The starting design, a 76-residue minibinder, sat with its second helix against the strands and loops of its target, a DUF6292 domain-containing protein from Amycolatopsis.

Target sequence: MRTKSERVPSAEDGLAGYVRSVAALIGVPPEGTTCEISDSANAYLAVARRCRRHPDDDVMLLWNERDGWHAALETLPGEQPAVLAYLGGPLVPAPDAVAEFAESVIAGRPVGQRNSPDLRPTGTSDHLASVLAVYAPDPALQ

Starting design: GIKIERTPIPGDSLYFHLKITVPKKEFEKVYEKVLKVLREFKKYGPKLYIEEEKDSIIFNVYVRLLALWKIIQAIR

Predicted complex (target, then binder):
């Protein structure tokens, strides 16, 4: 009766939906996002806004399993990444918490932490998939 | 109509290929909008190559993701 729609969505579907939920809250359309799962999961949101403290540089929002969410300046070829702040806390916080972090960084307000939280993934995509499942698109709506 | 395709570039984690196919009658409008965005983000070294086909013009744009979505926003 509920066989096909009861399976756990893939981590890819969950991550894409999660990233879209965050992006929508900060005015970034899906075309300004990319995410990938290979050996580990990562995402990039091209926010394309400039922060108060770096008016000539564009801000990007990044996520990966080790660092969680963090904000950085878009790098030019040959430059080192310039991380502005790490959000900290859980690996998959609510999208509105991420959006508030991003807005604080852009405004130049102190937020998050200076160093990576250096999270240690569990080593299985099933854990990430289950945490992200609520964000996966509903198959009946597609 | 206008067709838009985003493709990753093998071996390049920073830039994307944005292929925009337009009817010839819409060339000038789309061209003006694309150039405006490329100038805004020129520090990232965007590249534009234009091909003409029988009924359409193809814009091959090599850009960072932030410029890419601004282009799509401008031409929609």
């Amino acid at each position: 009766m509920r066989t096909k729609s009861e399976r756990v969505p893939s981590a890819e579907d969950g991550l894409a939906g999660y990233v879209r939920s965050v992006a929508a809250l900060i005015g970034v359309p899906p075309e300004g996002t990319t995410c990938e799962i290979s050996d580990s999961a990562n995402a990039y949101l091209a926010v394309a806004r400039r922060c108060r403290r770096h008016p000539d540089d564009d801000v990007m929002l990044l996520w990966n399993e080790r660092d969680g969410w963090h904000a950085a300046l878009e790098t030019l070829p040959g430059e080192q990444p310039a991380v502005l702040a790490y959000l900290g806390g859980p690996l998959v916080p609510a999208p509105d918490a991420v959006a508030e972090f991003a807005e604080s960084v852009i405004a130049g307000r102190p937020v998050g932490q200076r160093n990576s939280p250096d999270l240690r993934p569990t080593g299985t995509s099933d854990h990430l998939a289950s945490v992200l499942a609520v964000y996966a698109p509903d198959p009946a709506l597609q | 109509g206008i067709k838009i395709e985003r493709t990753p570039i093998p071996g390049d984690s920073l830039y994307f290929h944005l292929k925009i196919t337009v009817p010839k009658k819409e060339f000038e409008k789309v061209y003006e909008k694309v150039l405006k965005v490329l100038r805004e983000f020129k520090k990232y070294g965007p590249k534009l190559y234009i091909e003409e086909e029988k009924d359409s013009i193809i814009f091959n744009v090599y850009v960072r993701l932030l410029a890419l979505w601004k282009i799509i926003q401008a031409i929609r």

All structures and binding outcomes here were predicted by computer, and none was measured in an experiment.

On that helix, L65 lay against target G32, T33, T34, Y44 and A46, L66 against target A48, D58 and E74, and W69 across target P29, E31, G32 and A48. Around this core, binder K43, R64 and R76 formed salt bridges with target D57, E74 and E31, respectively. Binder R6 hydrogen-bonded to the target backbone at E31 and T33, and the binder's own Y44 to target D58. This design was the first reference, meaning the best design so far, on which each variant was built.

The R6N, Y44S and R76N variant was predicted to bind far more weakly than the reference. It could not be placed reliably on the target, so only the old contacts offered clues. The shorter side chains probably fell short of the target backbone, D58 and E31, which R6, Y44 and R76 of the binder had reached.

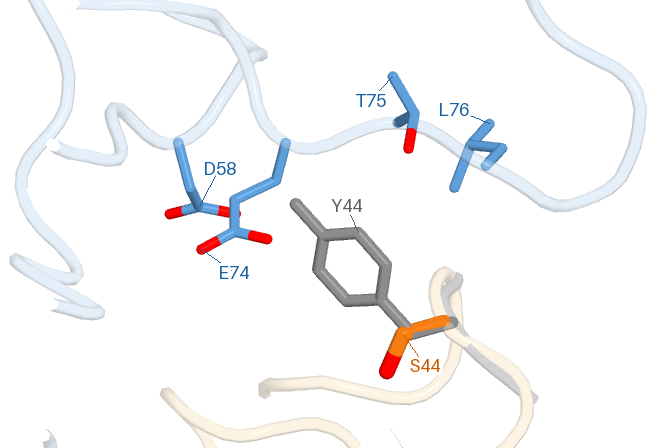
Binder Y44S is laid onto the earlier pose near target D58, E74 and L76, with the old side chain gray, the new one orange and target residues blue. Here and below, any dashes link polar atoms that lie close in one sampled model; some don't hold up in repeat predictions, and the text doesn't count them.

Grafting Y44F, L65Q and L68R onto the reference greatly loosened its modelled grip. No dependable binding position emerged. Phenylalanine lacked the hydroxyl suited to bonding with target D58, and glutamine brought a polar amide into the snug site of L65. Binder L68 had only grazed target E31.

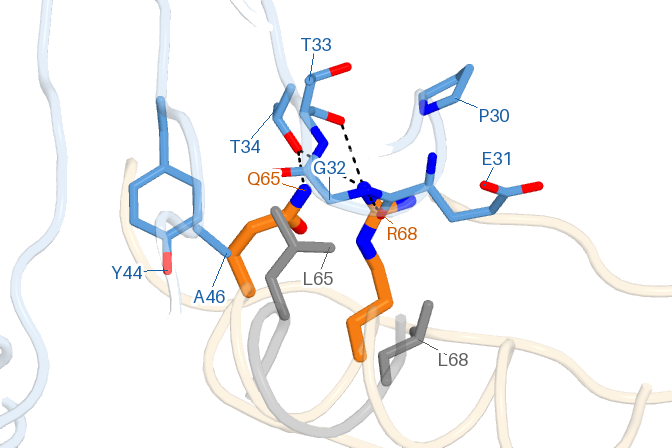
Binder L65Q and L68R are shown with target E31, G32, T33, Y44 and A46.

For the R6H, Y15N and W69Y variant, the prediction was much worse binding. Its placement was uncertain. Tyrosine presumably could not cover the target's P29 to G32 loop as tryptophan had, and histidine lacked the reach of arginine. Binder Y15 had made only glancing contact with target P77.

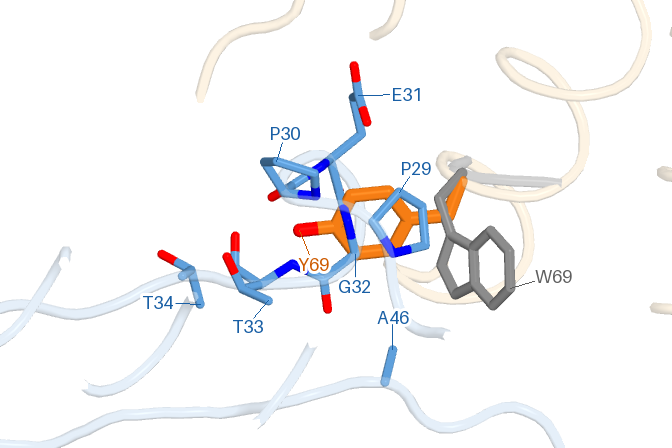
Binder W69Y is overlaid on the earlier pose beside target P29, E31, G32 and A46.

The L65F, L66V and W69H variant was expected to show far weaker binding than the reference. It found no convincing position. Three central helix residues had changed shape together, one growing and two shrinking, which may have spoiled their fit along target G32, A46 and A48.

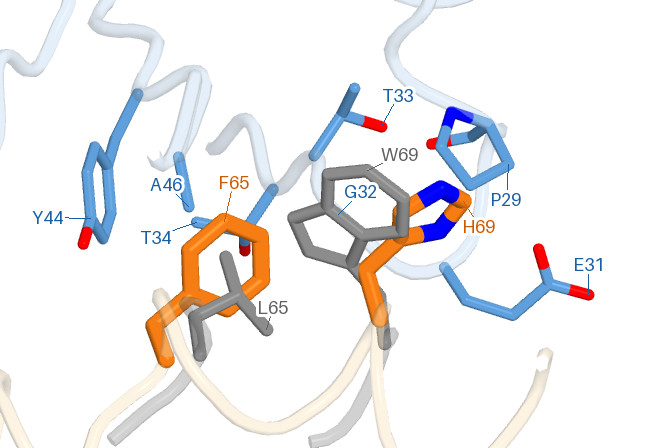
Binder L65F and W69H are laid onto the earlier pose near target P29, G32, Y44 and A46.

Adding K3E, P8R and I57V to the reference improved its predicted grip. Where P8 had made no lasting contact, R8 extended from the first strand to rest against target T34, form a salt bridge with E36 and hydrogen-bond to N42. That made it the likeliest contributor, since binder positions 3 and 57 stayed off the interface, although it was never tested alone. Binder L14 also gained contact with target Y44.

In exchange, binder D12 came near the like-charged target E36, L65 left target T34, and W69 lost a hydrogen bond to the target backbone at A46. This variant became the reference, and all three replacements were carried forward.

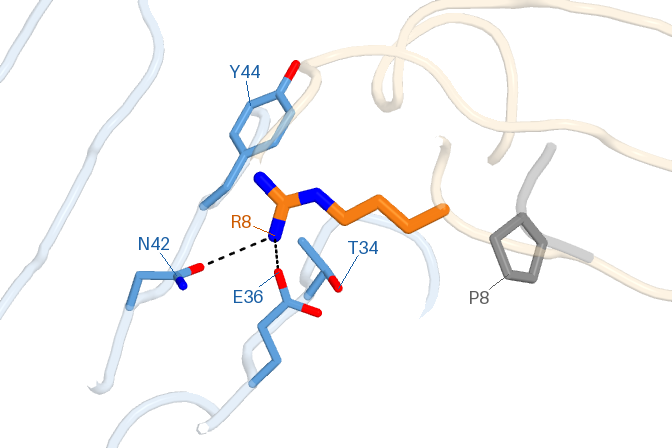
Binder P8R is shown with target T34, E36, N42 and Y44.

With F16Y, R64Q and L65Y, the computed result was much worse binding. The binder sat differently. Position 16 moved from target T34 to E74 and P77, while Q64 bonded to target T34 in place of the arginine's links to E74 and T75. Y65 kept target Y44 but traded G32, T33 and A46 for M60, L62 and P77. The new contacts apparently did not make up for the old.

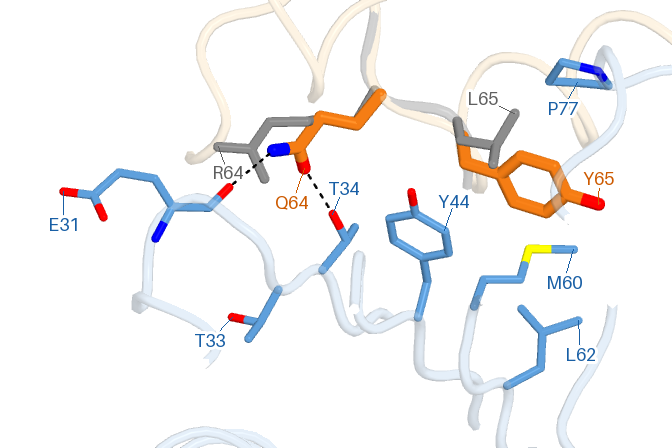
Binder L65Y and R64Q appear near target T34, Y44, M60 and P77, with the old binder laid onto the new pose.

The R8Y, Y44H and W69R variant was predicted to bind far more weakly than the reference. Its position was unresolved. Tyrosine could not keep the salt bridge to target E36, histidine may have missed target D58, and a flexible arginine was probably a poor substitute for the broad ring of W69.

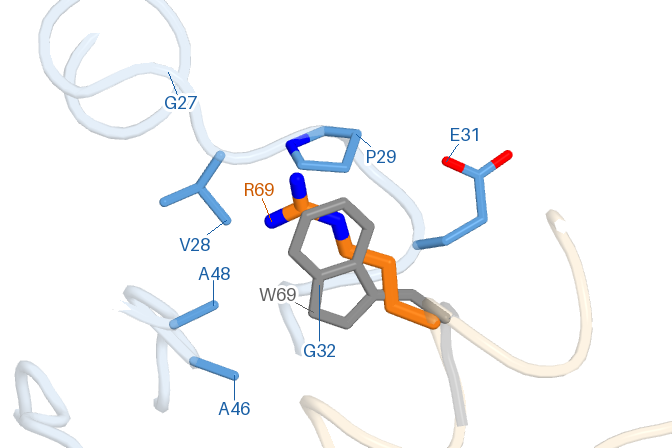
Binder W69R is overlaid on the earlier pose near target P29, E31, G32 and A48.

Introducing R6F, L14F and W69R sharply weakened the reference's modelled hold. Again no trustworthy arrangement emerged. Besides losing the tryptophan, the variant gave up the side-chain hydrogen-bond donors of R6 and put a larger ring where L14 had met target Y44 and M60. Any of these could have mattered.

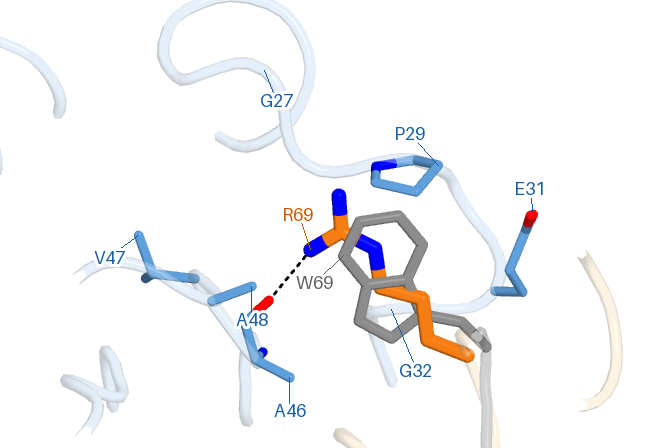
Binder W69R is shown with target P29, E31, G32, A46 and A48.

For Y15M, Y44N and I72T, the forecast was much poorer binding. Binder N44 lost the tyrosine's hydrogen bond to target D58 and its packing against E74 and T75, merely skimming L76 and P77. T72 let go of target E31. M15 settled against target P77, and binder L14 and R64 gained contacts along the same loop, but these seemingly could not compensate.

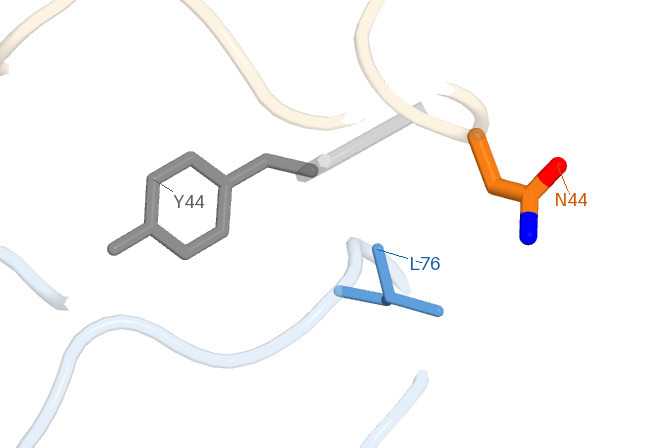
Binder Y44N appears beside target L76, with the old binder laid onto the new pose.

The Y44N, L65M and I72Y variant was expected to bind far less well than the reference. It had no reliable placement. It shared Y44N with the previous variant, hinting that the tyrosine mattered, but a longer methionine by target G32 or a bulky ring by target E31 could also have hurt.

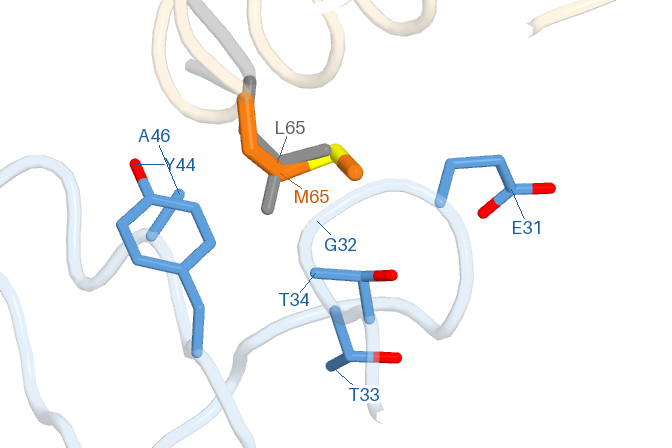
Binder L65M is shown with target G32, T33, Y44 and A46.

Grafting Y31K, F41H and K54E onto the reference greatly tightened its predicted grip. None of the new residues touched the target steadily, and F41 had only brushed target D58. Elsewhere, L65 gained target L45, W69 gained target A46, and D12 no longer lay close to target E36. These small shifts did not clearly explain so large a gain. The variant became the reference, with all three replacements retained.

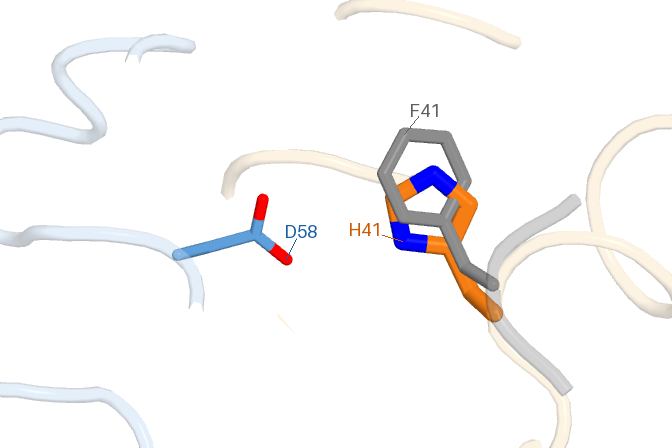
Binder F41H is shown with target D58.

With R6Y, R8K and K70M, the prediction was much worse binding. Y6 lost the hydrogen bonds to the target backbone, and M70 lost a faint contact with target A48. K8 kept the positive charge yet engaged neither target E36 nor N42, suggesting that the longer, forked side chain of arginine suited that pair better.

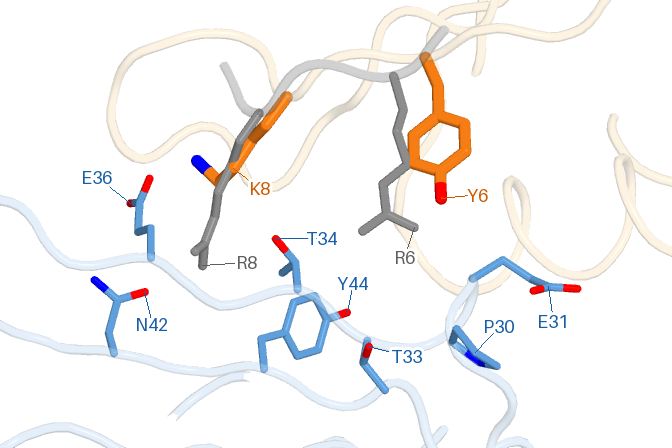
Binder R8K and R6Y are shown with target E31, T33, T34, E36 and N42.

The R8L, Y44N and L65I variant was computed to bind far more weakly than the reference. It could not be positioned with confidence. Leucine had no charge to offer target E36, and the tyrosine facing target D58 was gone again, so the effect of the subtler L65I could not be separated out.

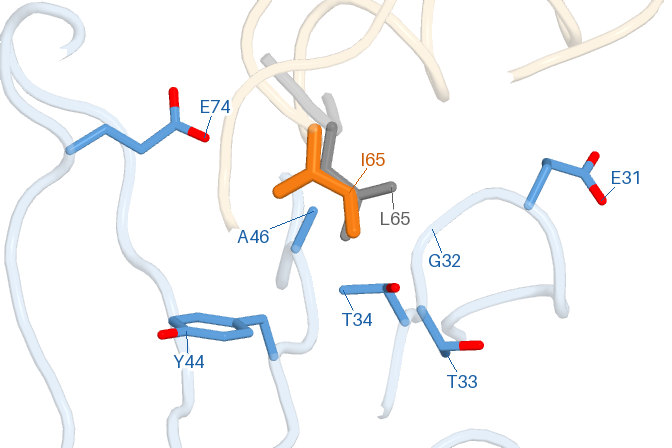
Binder L65I is shown with target G32, T33, Y44 and A46.

Putting R8D, R64Q and R76H into the reference greatly loosened its expected hold. Salt bridges to target E36, E74 and E31 all disappeared, and D8 set its own negative charge beside E36. The likely lesson was that this acidic surface favored positive partners.

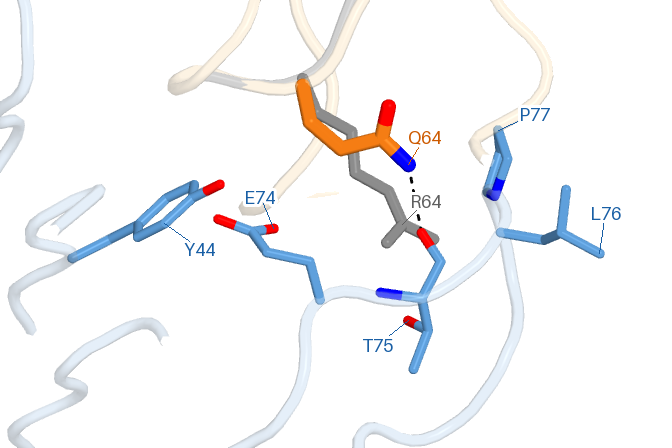
Binder R64Q is shown with target Y44, E74 and T75.

For S13L, L65V and L68W, the modelled outcome was much poorer binding. L13 gained a backbone hydrogen bond to target T34 and contacts from N42 to Y44, while W68 engaged target E31. However, the smaller V65 lost target T33, L45 and A46, and binder R8, L14 and F16 lost their links to target N42, M60 and T34, respectively. Gains at the edge seemed unable to repay a looser core.

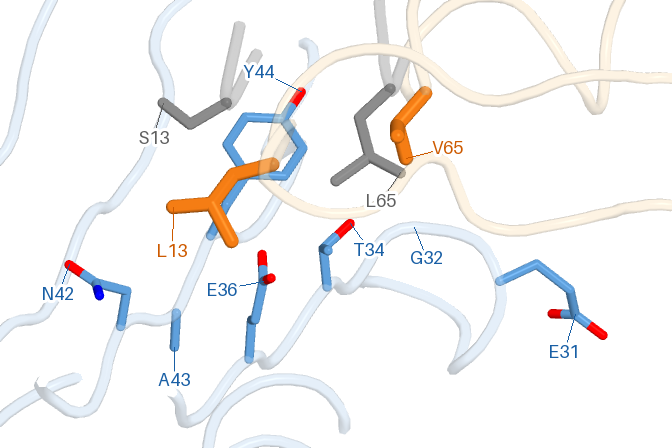
Binder L65V and S13L are shown with target G32, T34, N42 and Y44.

The L14E, L66G and K70M variant was predicted to show far weaker binding than the reference. Charged E14 left the hydrophobic patch of target Y44 and M60. G66, lacking a side chain, kept only traces of the leucine's contact with target A46 and A48 and none with D58. M70 grazed target A48 as lysine had. Hydrogen bonds from binder R8 and Y44 also vanished, so the lost packing may have unsettled the wider interface.

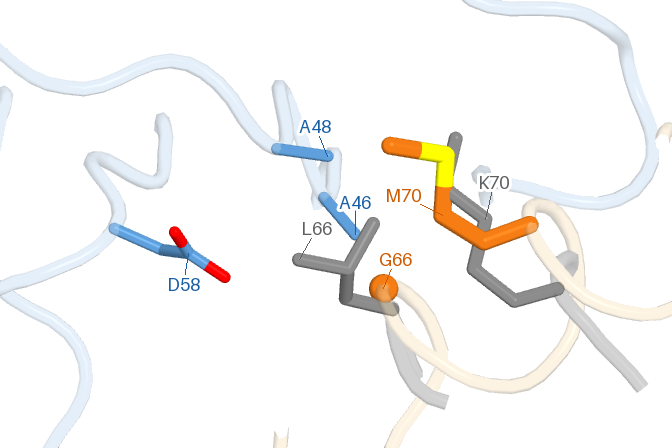
Binder L66G and K70M are shown with target A46, A48 and D58.

The best design overall carried K3E, P8R, Y31K, F41H, K54E and I57V. It had a confidently modelled interface and was predicted to bind far better than the start.

Final design: GIEIERTRIPGDSLYFHLKITVPKKEFEKVKEKVLKVLREHKKYGPKLYIEEEEDSVIFNVYVRLLALWKIIQAIR

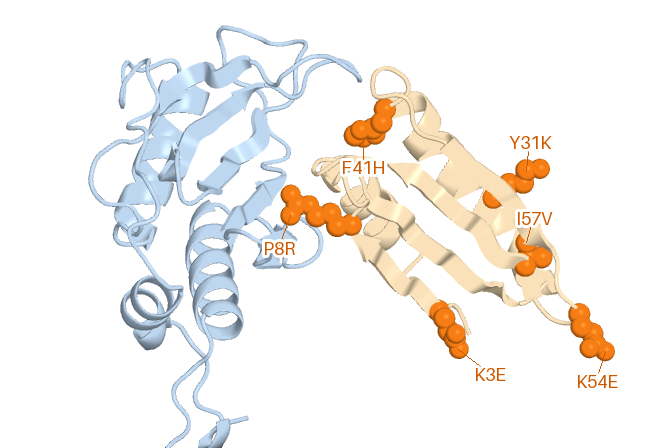
The final complex is shown with the target pale blue, the binder pale orange and the side chains that differ from the start as orange spheres.

The predictions favored a closely fitted hydrophobic core: binder leucines at 65 and 66 against the target surface around G32, A46 and A48, tryptophan at 69 over the target's V28 to G32 loop, and L14 and F16 against target Y44. Around it, they favored long, positive side chains, with binder R8, K43, R64 and R76 facing target E36, D57, E74 and E31, and R6 bonding to the target backbone. Tyrosine at binder position 44 supplied both a ring for packing and a hydrogen bond to target D58. Positions outside the interface also appeared worth varying.

The predictions went against variants that resized core residues or made them polar, replaced the contacting arginines or binder Y44, or put an acid at position 8 beside target E36. Because replacements always came in threes, and K43 was never varied, each of these preferences remained an inference.